The target was a K Homology domain-containing protein from Emiliania huxleyi.

Target sequence: PRVLKLLFPHNSCGVVMGRGGEFIRQLITATGASVRISQPSEMIVATQERVVTISGNVAAVDAAQDAIFQRM

Starting antibody Fv, numbered sequentially along each chain: VH: QVQLVQSGAEVKKPGASVKLSCKASGYTFTGYAIHWVRQAPGQSLEWLGWIRVADGDTQYSQKFQDRVTITRDTSARTSYMELSSLRSGDTAVYFCARSEDGYPPYKLDYWGKGTLVTVSS VL: DIQMTQSPDSLAVSLGERATINCKSSQSLYFSSDGKNYLAWYQQKPGQPPKVLIYWASTRFSGVPDRFSASGSGTDFTLTISSLQAADVAVYYCHQGYSSPQTFGQGTKVEIK

The predicted pose of the binder on its target:
């Protein structure tokens, strides 16, 4: 199992969600990875960053990471 | 003190639309999402959708996506839900509730008192 | 859609006795990225909105009495009221936040026998 944590600006978390949450749902389904976006109460205040946590087997995590970065 | 204050009861005829409001106070509105959930008489709770206050993006239940529109006015700290093409099966109490806007949502911690919408000919 | 099925639909329990409500989801609610199950329990009394009791399957919300506890993982979850009081007469709902659309169980009505 692998866990990857990505730091996103608070204002950019919508990229991972996608319109209507469609991207994050399709990402989870297509890759089998678990994907979580931290709550505002968990935000890194100094940098205004939220954490996107991706977990699963190596292939699932790699695929999810690639898909997220392609949307950036 | 967190509060969600909802608009008053509505009586509508089939085919009409209704727009309900939910005014938030006692917390930083933009860190949260507002969910809309309805309950027909004697029935369970049915989720309609949510709106992320910070950017206004919405997610709707597939069952309702053709008829529901959820919006918010950040300066008024208010969310609105509009349901169109009303039919008798839409008679229900409509609640707003909040969650933090991370993913996945994990609790609906404060709820409005609900707005009764009655659809009758 | 994830179907949430509660059992029983209603139960009558003597004052001071244990009430047990089960909830089964059609898919796992476990998120490996944080180790949480995205299952919550709500209490609803007549004429009132629901109130959250439990989130993440077992974490009690602030102000909820200790007699409310919950457990479970994956697809099978349980809410327990260890010593039923008159104030606990209500309908109880399980809820999943795991995937859209969010869904609720059909509810379990708890009454005093």
């Amino acid at each position: 199992p692998r866990v990857l944590k990505l730091l996103f600006p608070h204002n950019s978390c919508g990229v991972v969600m996608g319109r209507g949450g469609e991207f994050i749902r399709q990402l989870i389904t297509a890759t089998g990875a678990s994907v979580r976006i931290s709550q505002p109460s968990e935000m890194i205040v100094a940098t205004q960053e939220r954490v996107v946590t991706i977990s699963g087997n190596v292939a699932a995590v790699d695929a999810a990471q690639d898909a997220i970065f392609q949307r950036m | 003190q967190v509060q969600l204050v909802q608009s008053g009861a509505e009586v509508k005829k089939p085919g009409a639309s209704v727009k309900l409001s939910c005014k938030a106070s006692g917390y930083t509105f933009t860190g949260y999402a507002i969910h809309w959930v309805r309950q027909a008489p004697g029935q369970s709770l049915e989720w309609l959708g949510w709106i992320r206050v910070a950017d206004g993006d919405t997610q709707y239940s597939q069952k309702f996506q053709d008829r529901v529109t959820i919006t918010r006015d950040t300066s008024a700290r208010t969310s609105y839900m509009e349901l169109s093409s009303l039919r008798s099966g839409d008679t229900a109490v409509y609640f707003c509730a909040r969650s933090e806007d991370g993913y996945p949502p994990y609790k609906l911690d404060y709820w409005g008192k609900g707005t009764l919408v009655t659809v009758s000919s | 859609d994830i179907q949430m099925t509660q059992s029983p639909d209603s139960l009558a329990v003597s004052l001071g006795e244990r009430a047990t409500i089960n909830c089964k989801s059609s898919q796992s609610l476990y998120f490996s990225s944080d180790g949480k199950n995205y299952l919550a329990w709500y209490q609803q009394k007549p004429g009132q909105p629901p109130k959250v009791l439990i989130y993440w399957a077992s974490t009690r919300f602030s102000g909820v009495p200790d007699r409310f506890s919950a457990s479970g993982s994956g697809t099978d979850f349980t809410l327990t009221i260890s010593s039923l009081q008159a104030a606990d007469v209500a309908v109880y709902y399980c809820h999943q936040g795991y995937s859209s659309p969010q869904t609720f169980g059909q509810g379990t009505k708890v009454e005093i026998k």

Nothing here was measured: both the structures and the effects on binding came from computational prediction.

The VH E100S+Y103F mutant was predicted to bind more weakly than the running best, then the starting design. VH Glu100 had rested against target Gln39 and Pro40 and hydrogen-bonded to Ser41, while VH Tyr103 lay among target Met17, Ile24, Ile28 and Ile37. The mutant could not be placed reliably. Serine may have been too short to replace glutamate, though either swap could have been responsible.

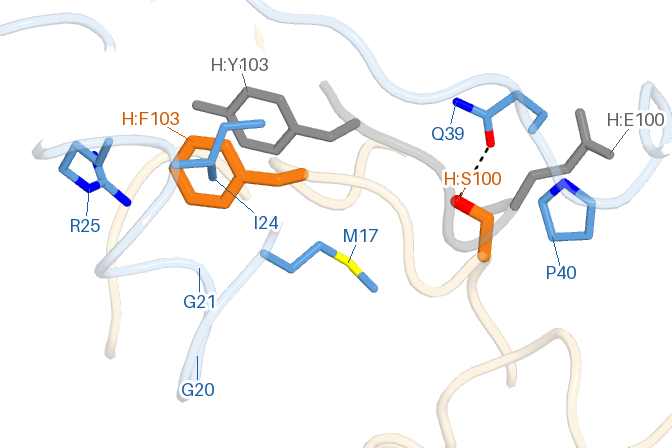
VH E100S+Y103F near target Met17, Ile24, Gln39 and Pro40, with old side chains gray, new ones orange and target residues blue. Here and below, any dashes link polar atoms that lie close in one sampled model; the text counts only contacts that most of the models share.

The predicted outcome for VH D57R+D101G was a loss against the running best. VH Asp57 had lain against target Arg19, and VH Asp101 had formed a salt bridge with target Arg50. No dependable complex emerged, plausibly because the swaps removed negative charge beside both arginines and added a positive one.

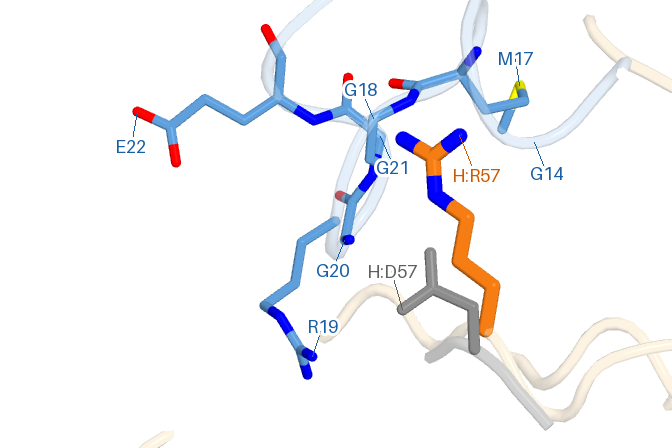
VH D57R, laid onto the earlier pose, near target Arg19 and Gly20.

Incorporating VH G31Y+VL F31Y boosted predicted affinity. In CDR-H1, glycine had only grazed target Pro40, whereas tyrosine covered His10, Pro40 and Met43. In CDR-L1, the new tyrosine kept phenylalanine's contact with target Val35, hydrogen-bonded to its backbone and reached Arg36. Either addition could have helped, and both entered the running best.

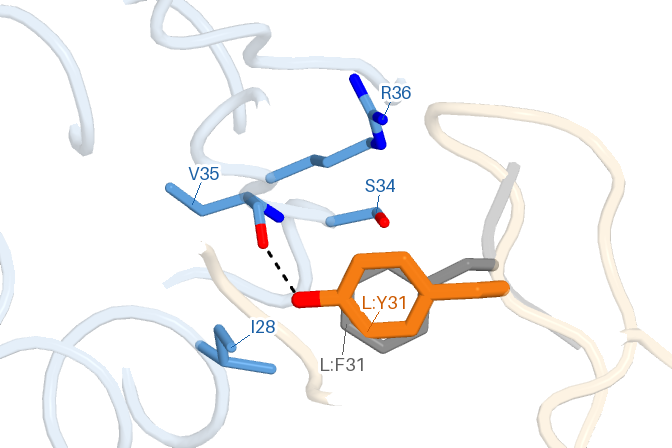
VL F31Y beside target Val35 and Arg36.

VH Y31F+E100D was expected to lower affinity sharply, and its placement was uncertain. Phenylalanine retained the ring that had covered target His10, Pro40 and Met43 but lacked the hydroxyl. Aspartate retained the charge of VH Glu100 but perhaps fell short of target Ser41. Even conservative swaps could be costly in combination.

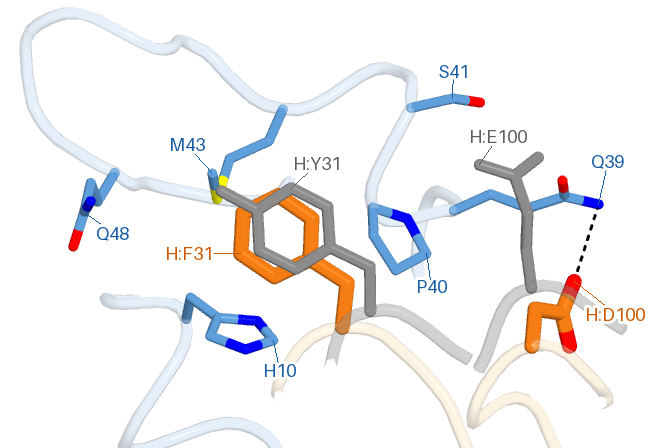
VH Y31F+E100D near target His10, Pro40, Ser41 and Met43.

As a result of VH Y31V+G102L, predicted affinity fell steeply. Valine offered less surface than tyrosine to the target's His10 patch. VH Gly102, in CDR-H3, had bonded to target Gln39 through its backbone, and leucine may have crowded that close approach. Without a trustworthy structure, both explanations remained inferences.

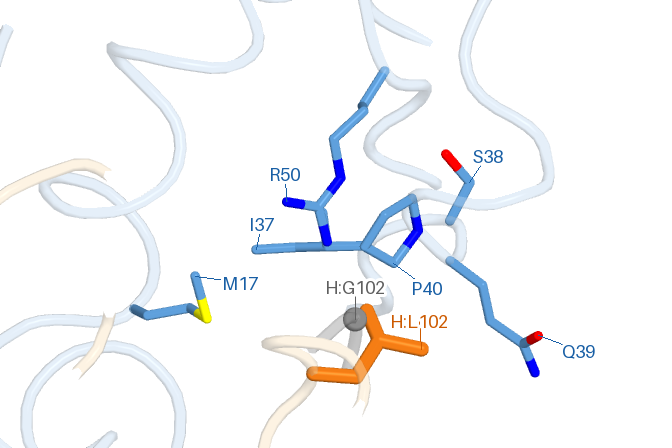
VH G102L near target Ser38, Gln39 and Pro40.

The VH D55E+E100H mutant was modelled as binding far more weakly than the running best, with no settled position on the target. VH Asp55 had only brushed target Gly14. VH Glu100 had more to lose, and a largely neutral histidine ring might not have reproduced its hydrogen bonds to target Ser41.

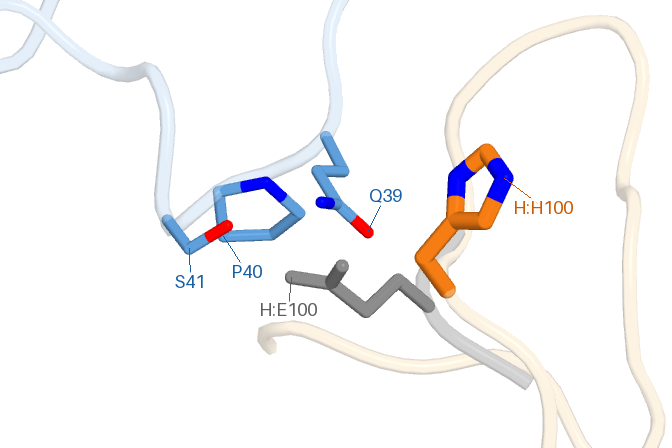
VH E100H near target Gln39, Pro40 and Ser41.

For VH R52D+T58Q, the computed outcome was a large loss, and the binding geometry was unresolved. In CDR-H2, Arg52 had leaned on target Met17, while Thr58 made only slight contact with target Gly20. Short, charged aspartate was probably a poor substitute for arginine's long chain beside methionine, although the swaps were not separated.

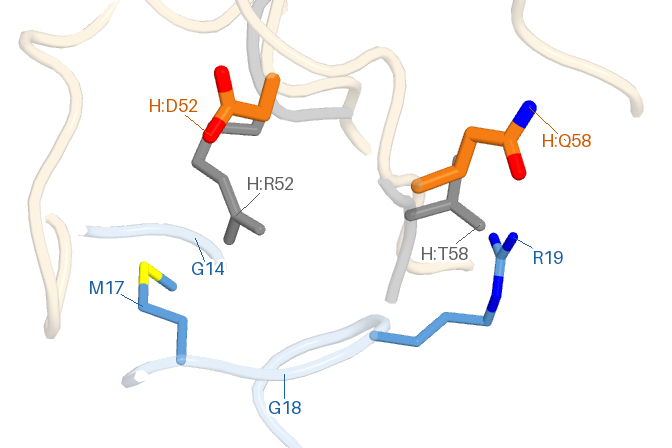
VH R52D+T58Q near target Met17, Gly18 and Arg19.

Incorporating VH E100N+VL S33L greatly reduced predicted affinity and left no credible complex. Asparagine shortened and neutralized the side chain that had bonded to target Ser41. VL Ser33 had hydrogen-bonded to Ser34 and Ser55 on the target's sheet, and leucine replaced its hydroxyl with bulk that may have fitted poorly.

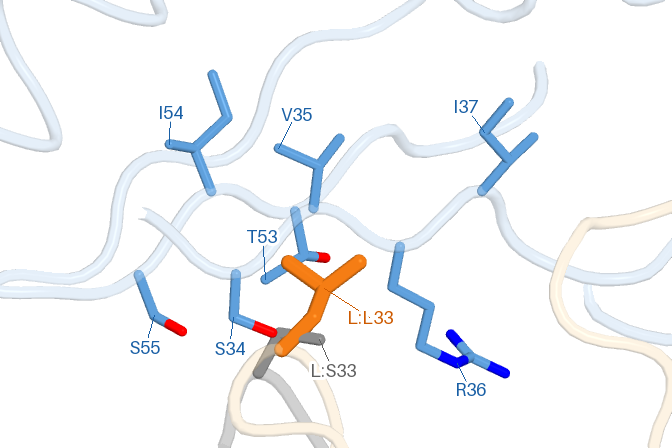
VL S33L, laid onto the earlier pose, near target Ser34, Thr53 and Ser55.

VH Y103V+VL S33T was expected to raise affinity. VH Val103 kept target Met17 and gained Gly21, giving up tyrosine's contacts with Ile24 and Ile37. VL Thr33 lay along target Ser34, Val35 and Arg36 without serine's hydrogen bonds. The binder shifted, and VH Thr30, Tyr31 and Arg52 formed hydrogen bonds to target His10, Gln48 and Gly18, respectively. That repositioning may have outweighed the losses, which included bonds from VH Pro104 and VL Tyr31. Both swaps joined the running best.

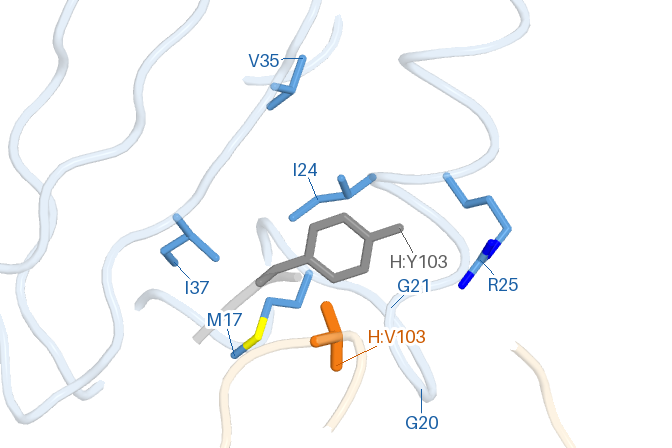
VH Y103V among target Met17, Gly21, Ile24 and Ile37.

With VH T58D+VL T33I, predicted affinity decreased. VH Asp58 bonded to the target backbone at Gly20 and Gly21, where threonine had merely skimmed Arg19, and VL Ile33 extended its contacts to target Thr53 and Ser55. However, the binder moved again: VH Arg52 lost its bond to target Gly18 and approached target Arg50. Repulsion between the arginines may have offset the added contacts.

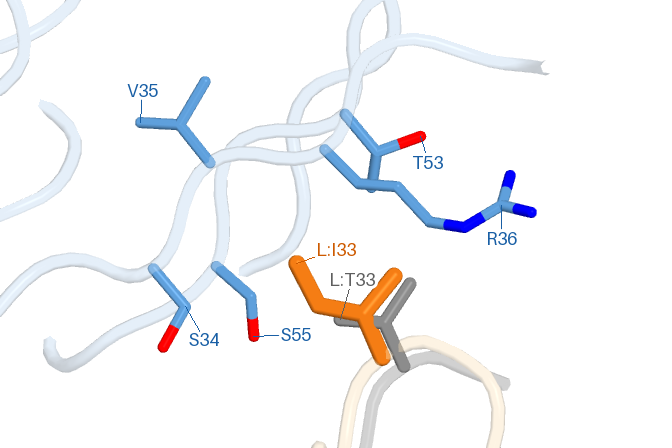
VL T33I near target Ser34, Arg36 and Ser55, with the old binder laid onto the new pose.

The VH D101S+V103R mutant was predicted to bind much more weakly than the running best and could not be positioned with confidence. Serine could not replace the salt bridge from VH Asp101 to target Arg50. Arginine brought length and charge to valine's place against target Met17 and Gly21, probably an awkward fit.

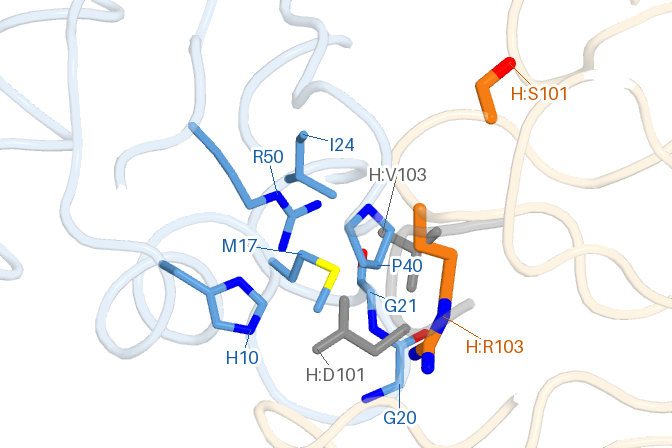
VH D101S+V103R near target Met17, Gly21 and Arg50.

The predicted outcome for VH T58D+VL T33S was a large gain, and this mutant became the running best. Here VH Asp58 turned a glancing contact with target Arg19 into a salt bridge and a backbone hydrogen bond. The restored VL Ser33 hydrogen-bonded to target Ser34 and the Val35 backbone, while VL Tyr31 and Tyr98 gained contact with target Ile28 and Arg25, respectively. Because VH Asp58 had also accompanied VL Ile33, the comparison isolated serine as the better of those two partners, perhaps because it was small and polar.

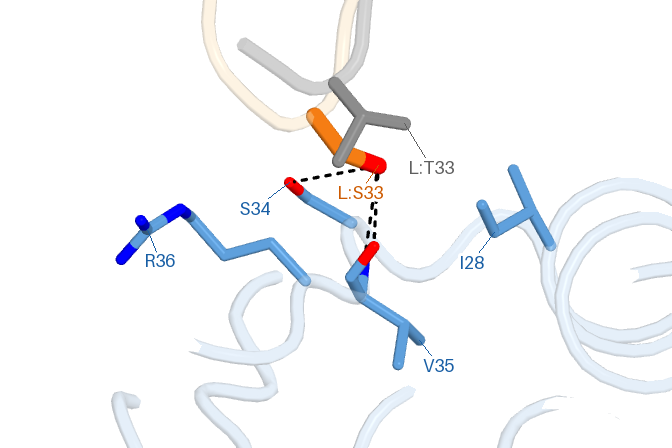
VL T33S beside target Ser34, Val35 and Arg36.

Incorporating VH Y31N+VL S33N reduced predicted affinity. VH Asn31 bonded to target His10 and still met Pro40, but lacked tyrosine's reach to Met43 and Gln48. VL Asn33 kept serine's hydrogen bonds and touched target Ile28, which VL Tyr31 relinquished. VH Trp50 and Gln59 also left target Gly20. Lost packing seemed the likeliest cost.

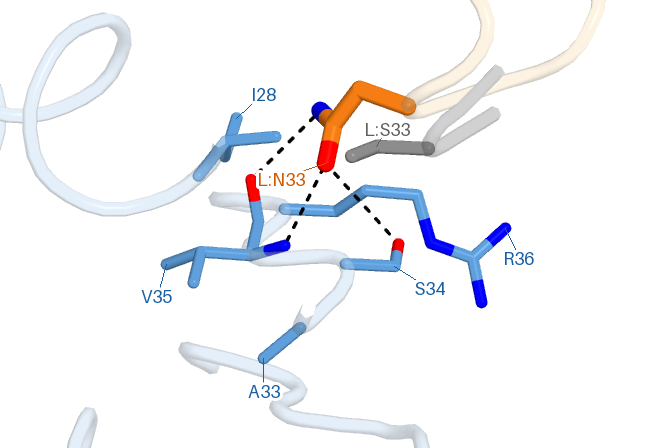
VL S33N near target Ile28, Ser34 and Val35.

VL Y31I+S33Q was expected to lower affinity greatly. VL Ile31 scarcely reached target Arg36, abandoning tyrosine's contact with Ile28 and bond to Val35. The longer VL Gln33 bonded to target Ser55 instead of Ser34 and Val35. Hydrogen bonds to target Arg19 and Arg25 were lost elsewhere, suggesting that CDR-L1 had helped seat the other loops.

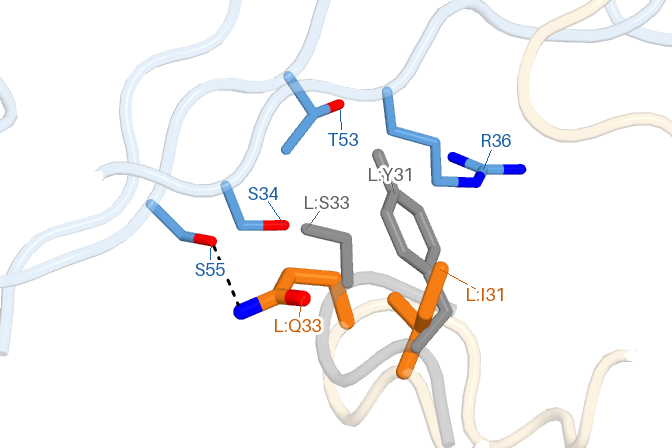
VL Y31I+S33Q near target Ser34, Arg36 and Ser55, with the old binder laid onto the new pose.

As a result of VH D58K+P104D, computed affinity dropped sharply, and no reliable arrangement was found. Lysine reversed the charge that had paired with target Arg19. VH Pro104 had only marginal contact with target Arg25 and Gln39, but replacing it may have loosened CDR-H3.

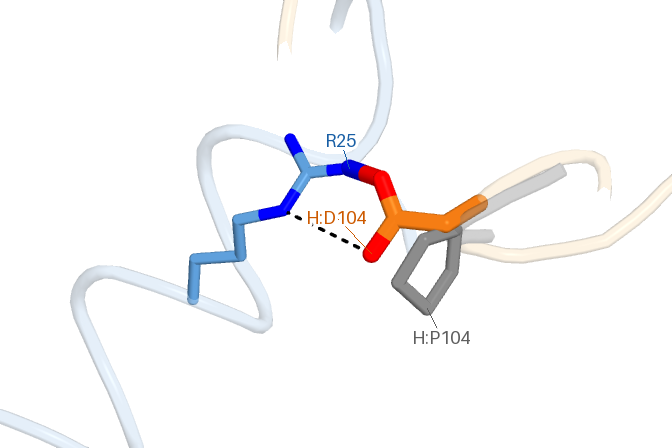
VH P104D near target Arg25.

The best design overall carried VH G31Y+T58D+Y103V and VL F31Y. Its interface was modelled with confidence, and it was predicted to bind far better than the start.

Its sequence was: VH: QVQLVQSGAEVKKPGASVKLSCKASGYTFTYYAIHWVRQAPGQSLEWLGWIRVADGDDQYSQKFQDRVTITRDTSARTSYMELSSLRSGDTAVYFCARSEDGVPPYKLDYWGKGTLVTVSS VL: DIQMTQSPDSLAVSLGERATINCKSSQSLYYSSDGKNYLAWYQQKPGQPPKVLIYWASTRFSGVPDRFSASGSGTDFTLTISSLQAADVAVYYCHQGYSSPQTFGQGTKVEIK

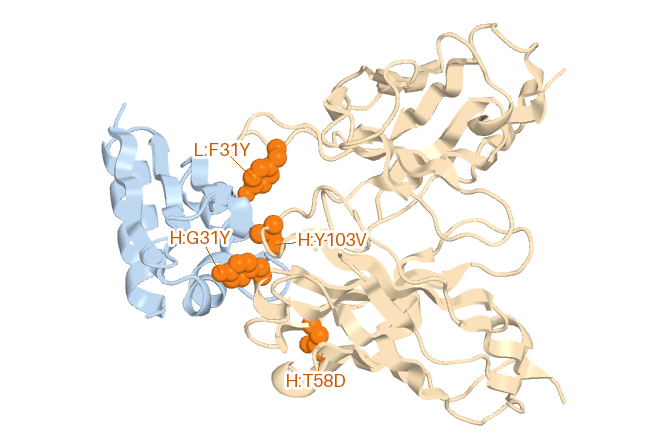
The whole final complex, with the target pale blue, the binder pale orange and side chains that differ from the start as orange spheres.

Although paired swaps left most individual contributions uncertain, the predictions favored acidic residues facing the target's arginines: VH Asp57 and Asp58 at Arg19, and VH Asp101 at Arg50. They favored VH Glu100 at target Gln39, Pro40 and Ser41, since every mutant replacing it lost ground. Tyrosine suited both VH 31, over target His10, Pro40 and Met43, and VL 31, beside target Ile28 and Val35. Target Met17 was served by the long VH Arg52 and the compact, nonpolar VH Val103. Small residues suited the close approaches, with VH Gly102 at target Gln39 and VL Ser33 at target Ser34 and Val35. The predictions argued against positive charge at VH 57, 58 or 103, against shrinking either tyrosine, and against bulk at VH 102 or VL 33.